# Nanobody variants against a CdiI immunity protein

The target was a CdiI immunity protein domain-containing protein from Pseudomonadota.

Target sequence: MVNKILTDIDSEISKPGFFDFFTGLDSDDVLDKRDAASFDDLWMQSFNDVDGLALSADDKNFLDSIREKVFKLSFRASGNSDIAGRVSDDIELISKSMLAGKSDSWPIKVLWDIYKKGGFPC

Starting nanobody, numbered sequentially rather than by an antibody scheme: QVQLVESGGGLVQAGGSLRLSCAASGFTVSKYFMNWFRRAPGKEREFVAAIGRSGGVPFYTDSVQGRFTISRDHAKNTVSLQMNSLRPEDTAVYYCAAFGSRRYGRQEYWGQGTRVTVSA

All structures and binding outcomes here were predicted by computer, and none was measured.

## Step 1: V57H

Val57, in the nanobody's CDR2 loop, rested against target Asp64 and Arg67. With histidine there, the design ranked far higher and became the best so far. His57 touched the same residues, so local contacts did not explain the gain. It may have come from elsewhere: binder Arg53 formed a salt bridge with target Asp82, and binder Gln65 a hydrogen bond with target Lys72.

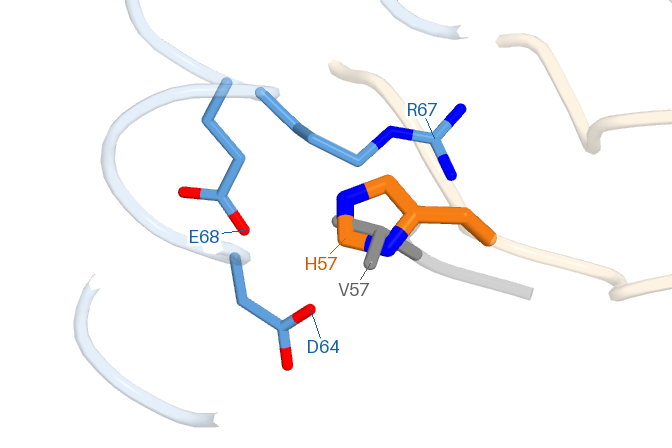
V57H, with the old side chain in gray, the new one in orange, and target Asp64, Arg67 and Glu68 in blue. In every panel, a dashed line is a polar contact in that particular model; the description keeps to bonds found in a majority of the models.

## Step 2: F33L

In CDR1, Phe33 lay against target Phe71, Ser81, Asp82 and Gly85. The leucine variant ranked far lower and was dropped. Leu33 reached only Ser81, suggesting that it could not cover the surface the aromatic ring had covered.

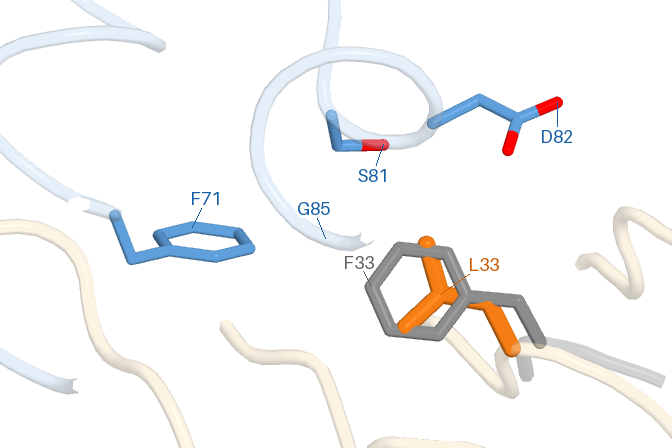
F33L beside target Phe71, Ser81, Asp82 and Gly85.

## Step 3: F33L/S54I/Q107R

The same Phe33 mutation came with changes at Ser54 in CDR2 and Gln107 in CDR3, neither of which had a stable target contact. This combination ranked higher, and all three mutations were carried forward.

Leu33 again touched only target Ser81. Ile54 settled against target Trp43, Phe47 and Asp89, its backbone hydrogen-bonding to Arg67. Binder Arg107 formed salt bridges with target Asp28 and Asp32 and touched Leu31. The added hydrophobic packing and charge pairing probably outweighed the leucine's cost, though their shares could not be separated.

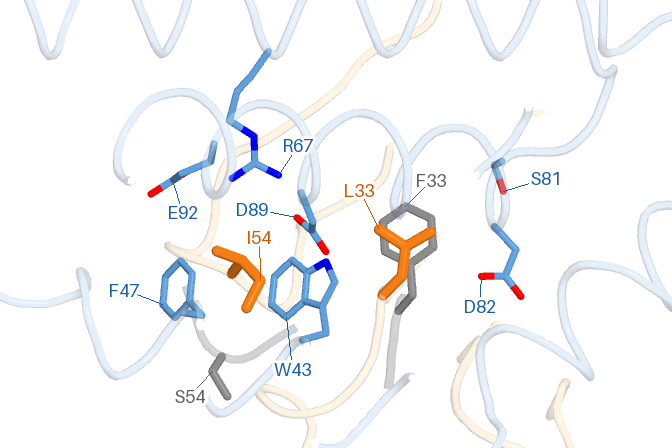
F33L and S54I with target Trp43, Phe47, Arg67, Ser81, Asp82, Asp89 and Glu92.

## Step 4: H57V

His57 now touched target Asp64, Arg67 and Glu68 and hydrogen-bonded to the Asp64 backbone. Restoring valine left the ranking about the same, so histidine stayed. Val57 touched only target Arg67, while binder Ile54 gained contact with target Glu92. Histidine's earlier advantage apparently depended on the surrounding sequence.

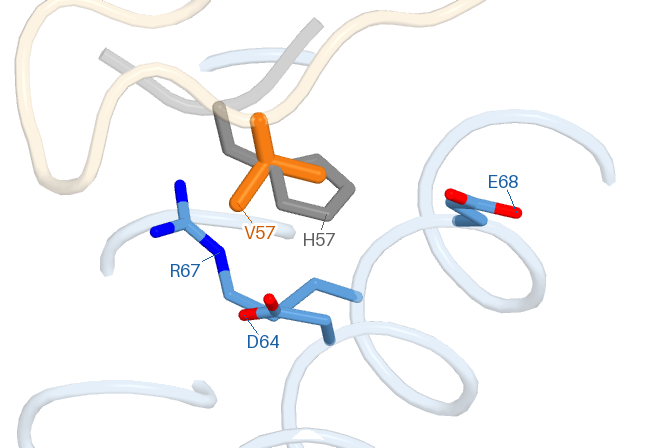
H57V beside target Asp64, Arg67 and Glu68.

## Step 5: I54S/H57R/S101D

These mutations replaced Ile54 on the target's aromatic patch, His57 beside target Asp64, and CDR3's Ser101, which grazed target Asp35. The result ranked far lower. Ser54 held no lasting contact. Arg57 paired with target Asp64 but approached the positive Lys60, and binder Asp101 met the negative target Asp35. Lost packing and charge repulsion were both plausible causes.

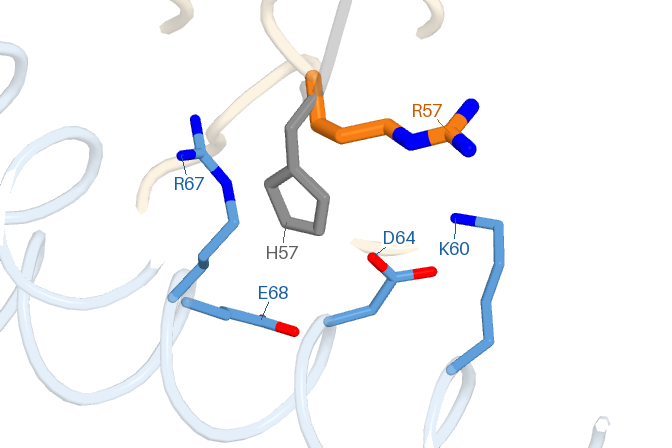
H57R among target Lys60, Asp64, Arg67 and Glu68.

## Step 6: L33H/F59I/R102Y

Leu33 touched target Ser81, and CDR2's Phe59 spanned target Arg67, Glu68, Phe71 and Ser88. In CDR3, Arg102 paired with target Asp32. Changing all three gave a design that ranked far lower. Although His33 hydrogen-bonded to target Asp89, Ile59 retained only target Glu68 and Phe71, and Tyr102 touched target Asp32 without a salt bridge. The new bond probably could not offset those losses.

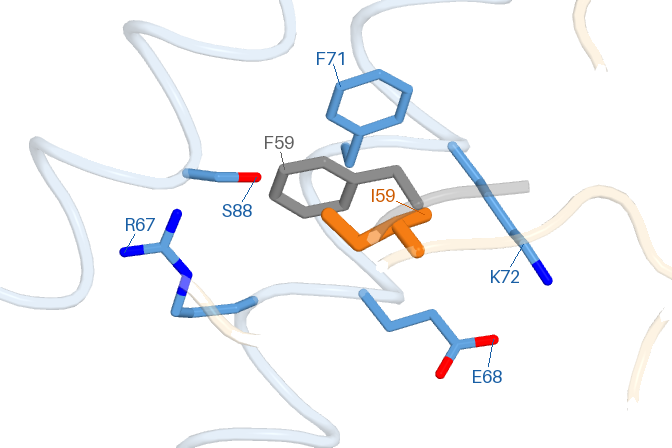
F59I with target Arg67, Glu68, Phe71, Lys72 and Ser88.

## Step 7: I54M/F99L/G100R

Ile54 sat on target Trp43 and Phe47. In CDR3, Phe99 leaned on target Asp82, and the Gly100 backbone hydrogen-bonded to target Arg86. The variant ranked far lower than the best design so far. Met54 lay against target Met44 instead, while Leu99 and Arg100 only skimmed the surface. Glycine may have allowed a close backbone approach that a large side chain prevented.

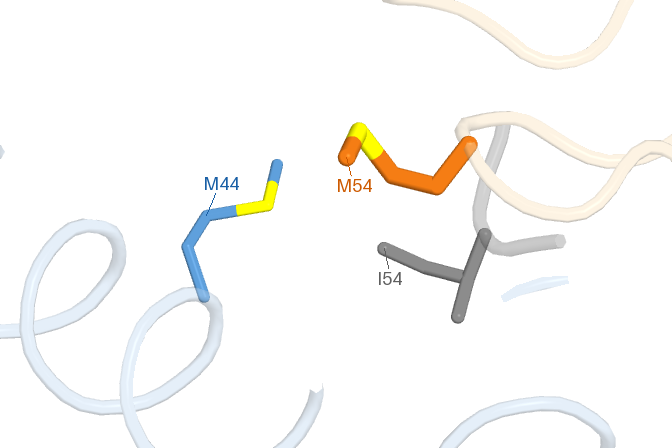
I54M near target Met44, with the old binder overlaid on the new pose.

## Step 8: H57K/S101R/R107Y

Before these mutations, His57 bonded to the backbone of target Asp64, Ser101 brushed target Asp35, and Arg107 bridged target Asp28 and Asp32. The new design ranked far lower. Lys57 and Arg101 formed salt bridges with target Asp64 and Asp40, respectively, but Tyr107 switched to target Asp82. New charge pairs apparently did not make up for those lost.

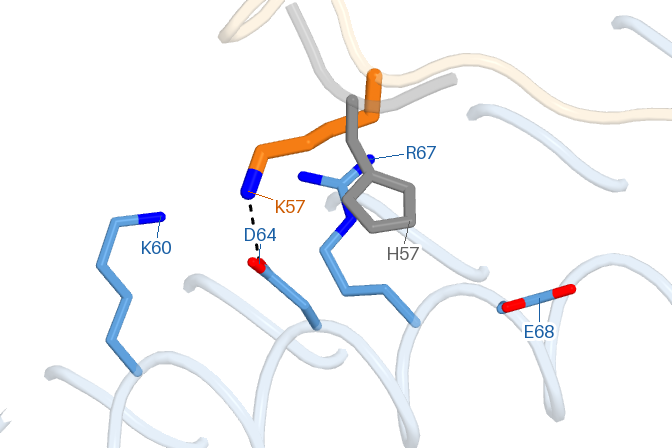
H57K among target Lys60, Asp64, Arg67 and Glu68.

## Step 9: L33V

Leu33, touching target Ser81, was shortened to valine. That alone sent the design far lower in the ranking. Val33 contacted target Asp82 instead, binder Arg53 lost its salt bridge to target Asp89, and binder Ile54 and Arg102 lost backbone hydrogen bonds. Valine branches close to the backbone and may have altered how the neighboring loops sat.

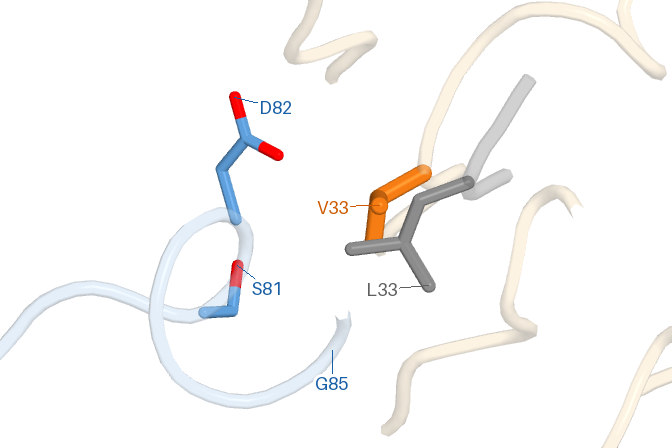
L33V beside target Ser81, Asp82 and Gly85.

## Step 10: G52S/H57R/F99D

Gly52 in CDR2 had no stable target contact, His57 lay along target Asp64, Arg67 and Glu68, and Phe99 covered target Asp82. Together, their replacements ranked far lower. Ser52 made only marginal contact. Arg57 paired with target Glu92 but sat near the positive Lys60, Arg67 and Lys96, while binder Asp99 faced target Asp82. Repulsion at either site could have contributed.

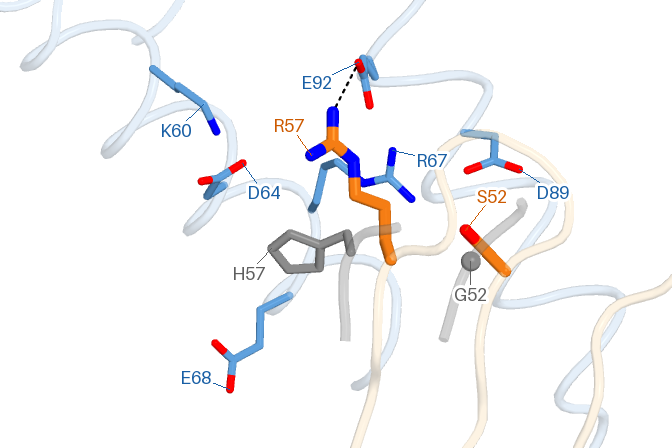
H57R and G52S with target Lys60, Asp64, Arg67, Glu68, Asp89 and Glu92.

## Step 11: G52S/H57V/P58E

This step changed Gly52 and His57 from the same surroundings, along with CDR2's Pro58, which grazed target Glu68. The design ranked higher, replacing that of step 3 as the best so far.

Ser52 and Glu58 scarcely reached the target, Val57 touched target Arg67, and binder Arg102 gained packing against target Asp35. These contacts did not clearly explain the gain. Since H57V alone had been neutral, the other mutations or the combination probably mattered.

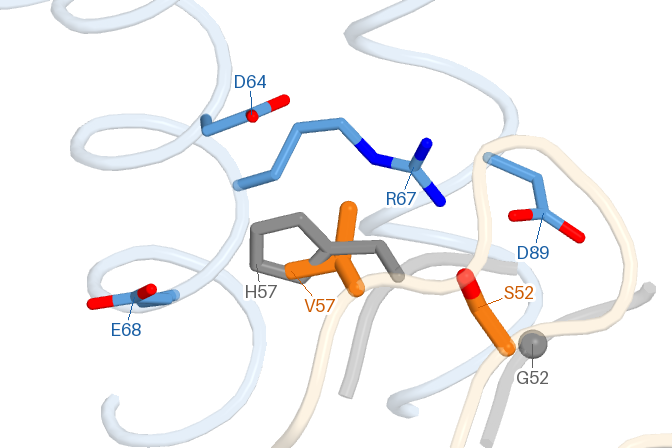
H57V and G52S with target Asp64, Arg67, Glu68 and Asp89.

## Step 12: S101I

Ser101 lightly brushed target Asp35 and Arg86. Isoleucine ranked about level with it and was not kept. Ile101 packed against target Asp35, while binder Arg107 traded target Asp28 for Asp35 and neared the positive Arg86. Gains and losses may have canceled.

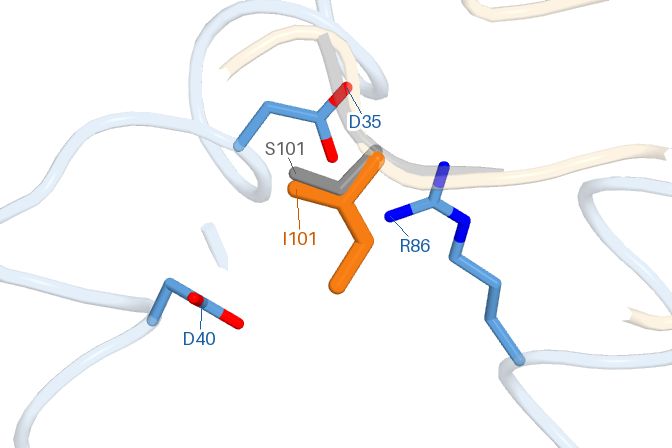
S101I near target Asp35, Asp40 and Arg86.

## Step 13: R53Y/G100Y/R107N

CDR2's Arg53 paired with target Asp89, the Gly100 backbone bonded to target Arg86, and Arg107 bridged target Asp28 and Asp32. With all three replaced, the design ranked far lower. Both tyrosines made only glancing contact, and Asn107 had no stable partner. Binder Arg106 took over target Asp28, but that seemingly could not compensate for the lost polar contacts.

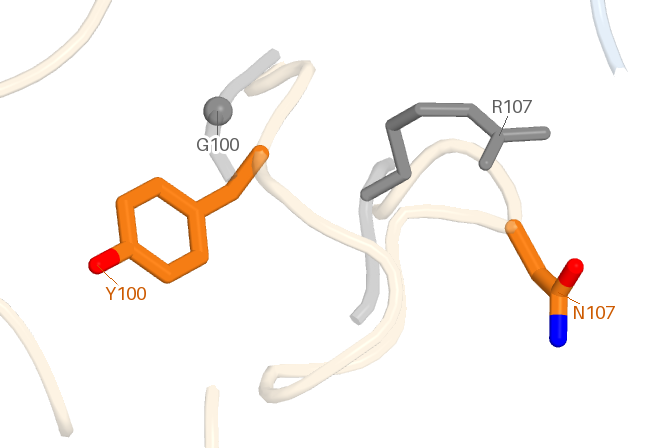
R107N and G100Y, with the old binder overlaid on the new pose and no target residue close enough to draw.

## Step 14: R53N/S101Y/R103K

Arg53 paired with target Asp89, and Ser101 hardly met the target. CDR3's Arg103 bridged target Asp40 and Asp41 while lying across Asp35 and Ala37. The mutant ranked far lower. Tyr101 packed against target Arg86, but Asn53 barely reached target Asp89, and Lys103 kept only target Asp40. Reduced charge pairing was a likely cause, as arginine's broad tip can engage neighboring acids more readily than lysine's.

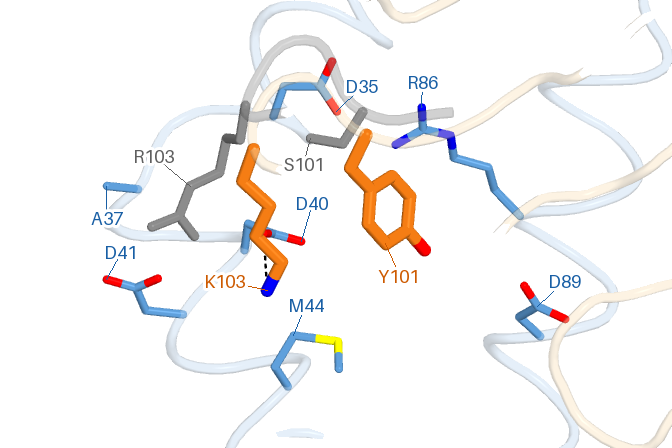
R103K and S101Y with target Asp35, Ala37, Asp40, Asp41, Met44, Arg86 and Asp89.

## Step 15: L33M/R103N/R107K

Leu33 now touched target Gly85, while Arg103 and Arg107 engaged the target's acidic stretch from Asp28 to Asp41. This variant ranked lower. Met33 reached target Phe71, Ser81 and Gly85, but Asn103 disengaged, Lys107 held only target Asp32, and binder Arg53 lost its pairing with target Asp89. The missing salt bridges probably outweighed the wider packing.

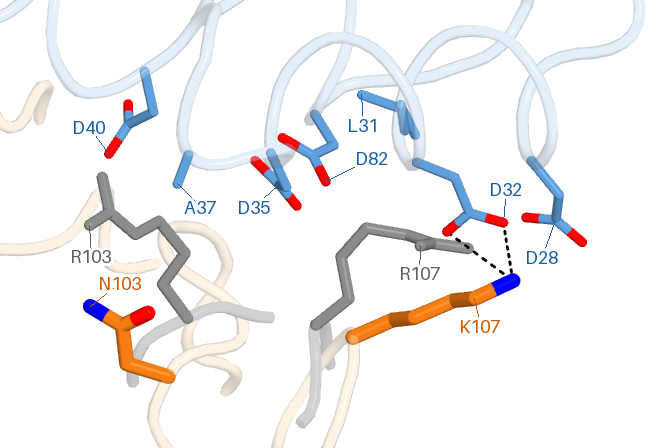
R107K and R103N with target Asp28, Leu31, Asp32, Asp35, Ala37, Asp40 and Asp82.

## Step 16: L33Y/S101D/R102H

Leu33 rested on target Gly85, Ser101 skimmed target Asp35, and Arg102 paired with target Asp32. Mutating them placed the design far lower. Tyr33 hydrogen-bonded to target Asp89, while binder Arg53 left that acid for target Asp40. Binder Asp101 sat near target Asp35, and His102 made no salt bridge. A less positive CDR3 probably suited this acidic surface poorly.

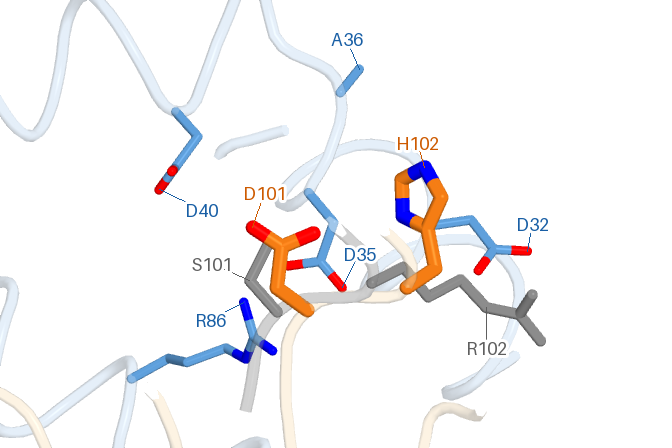
R102H and S101D with target Asp32, Asp35, Ala36, Asp40 and Arg86.

## Step 17: F59V/F99Y/R107I

Phe59 contacted target Glu68, Phe71 and Ser88; Phe99 covered target Ser81 and Asp82; and Arg107 bridged target Asp28 and Asp32. The substitutions ranked far lower, and the nanobody shifted on the target. Val59 touched target Phe71 and Phe75, Tyr99 kept only target Asp82, and Ile107 had no stable contact. Losing both a ring and a charge may have unseated the binder.

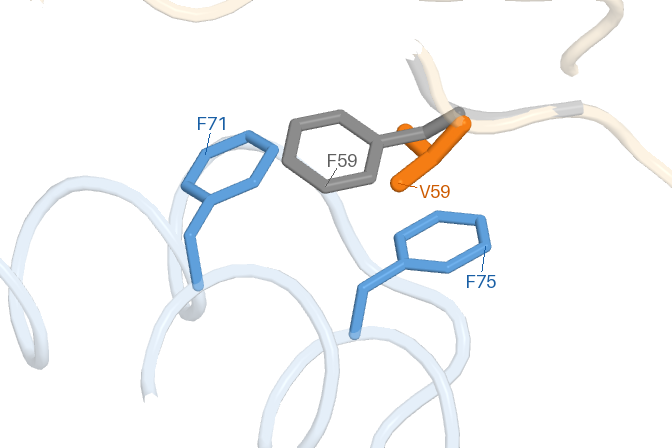
F59V beside target Phe71 and Phe75, with the old binder overlaid on the new pose.

## The final design

The best design overall came from step 11. It carried F33L/G52S/S54I/P58E/Q107R, ranked far higher than the start, and had a confidently predicted interface.

Final sequence: QVQLVESGGGLVQAGGSLRLSCAASGFTVSKYLMNWFRRAPGKEREFVAAISRIGGVEFYTDSVQGRFTISRDHAKNTVSLQMNSLRPEDTAVYYCAAFGSRRYGRREYWGQGTRVTVSA

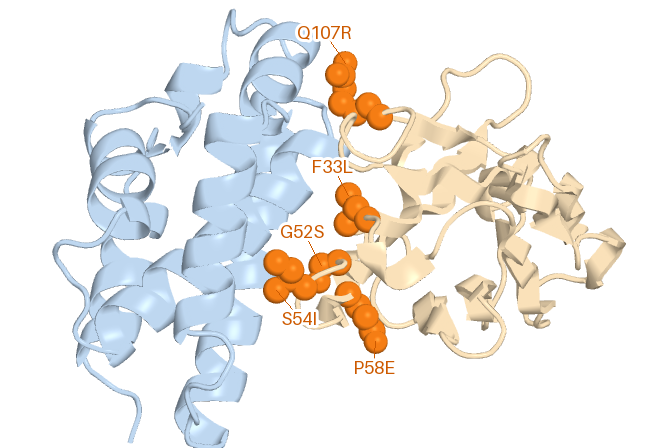
The final complex, with the target in pale blue, the binder in pale orange, and side chains that differ from the start as orange spheres.

## What this target wants from a binder

The predictions favored arginines facing the target's acids: binder Arg53 at target Asp89, Arg102 at target Asp32, Arg103 at target Asp40 and Asp41, and Arg107 at target Asp28 and Asp32. They also favored hydrophobic packing, with binder Ile54 on target Trp43 and Phe47, binder Phe59 and framework Phe47 on target Phe71, and binder Phe99 over target Ser81 and Asp82. These preferences were inferred from contacts and grouped mutations, so individual contributions remained uncertain.

Binder position 33 was sensitive to losing bulk: in single mutations, leucine ranked far lower than phenylalanine, and valine far lower than leucine. Position 57 accepted histidine or valine once the step 3 mutations were present, and position 101 accepted serine or isoleucine.

With the same caution about grouped mutations, the predictions argued against aspartate at binder positions 99 and 101, arginine or lysine at 57, and bulky replacements for Gly100. Positive charge appeared to help predicted binding at particular acidic sites, and adding a salt bridge elsewhere did not ensure a higher rank.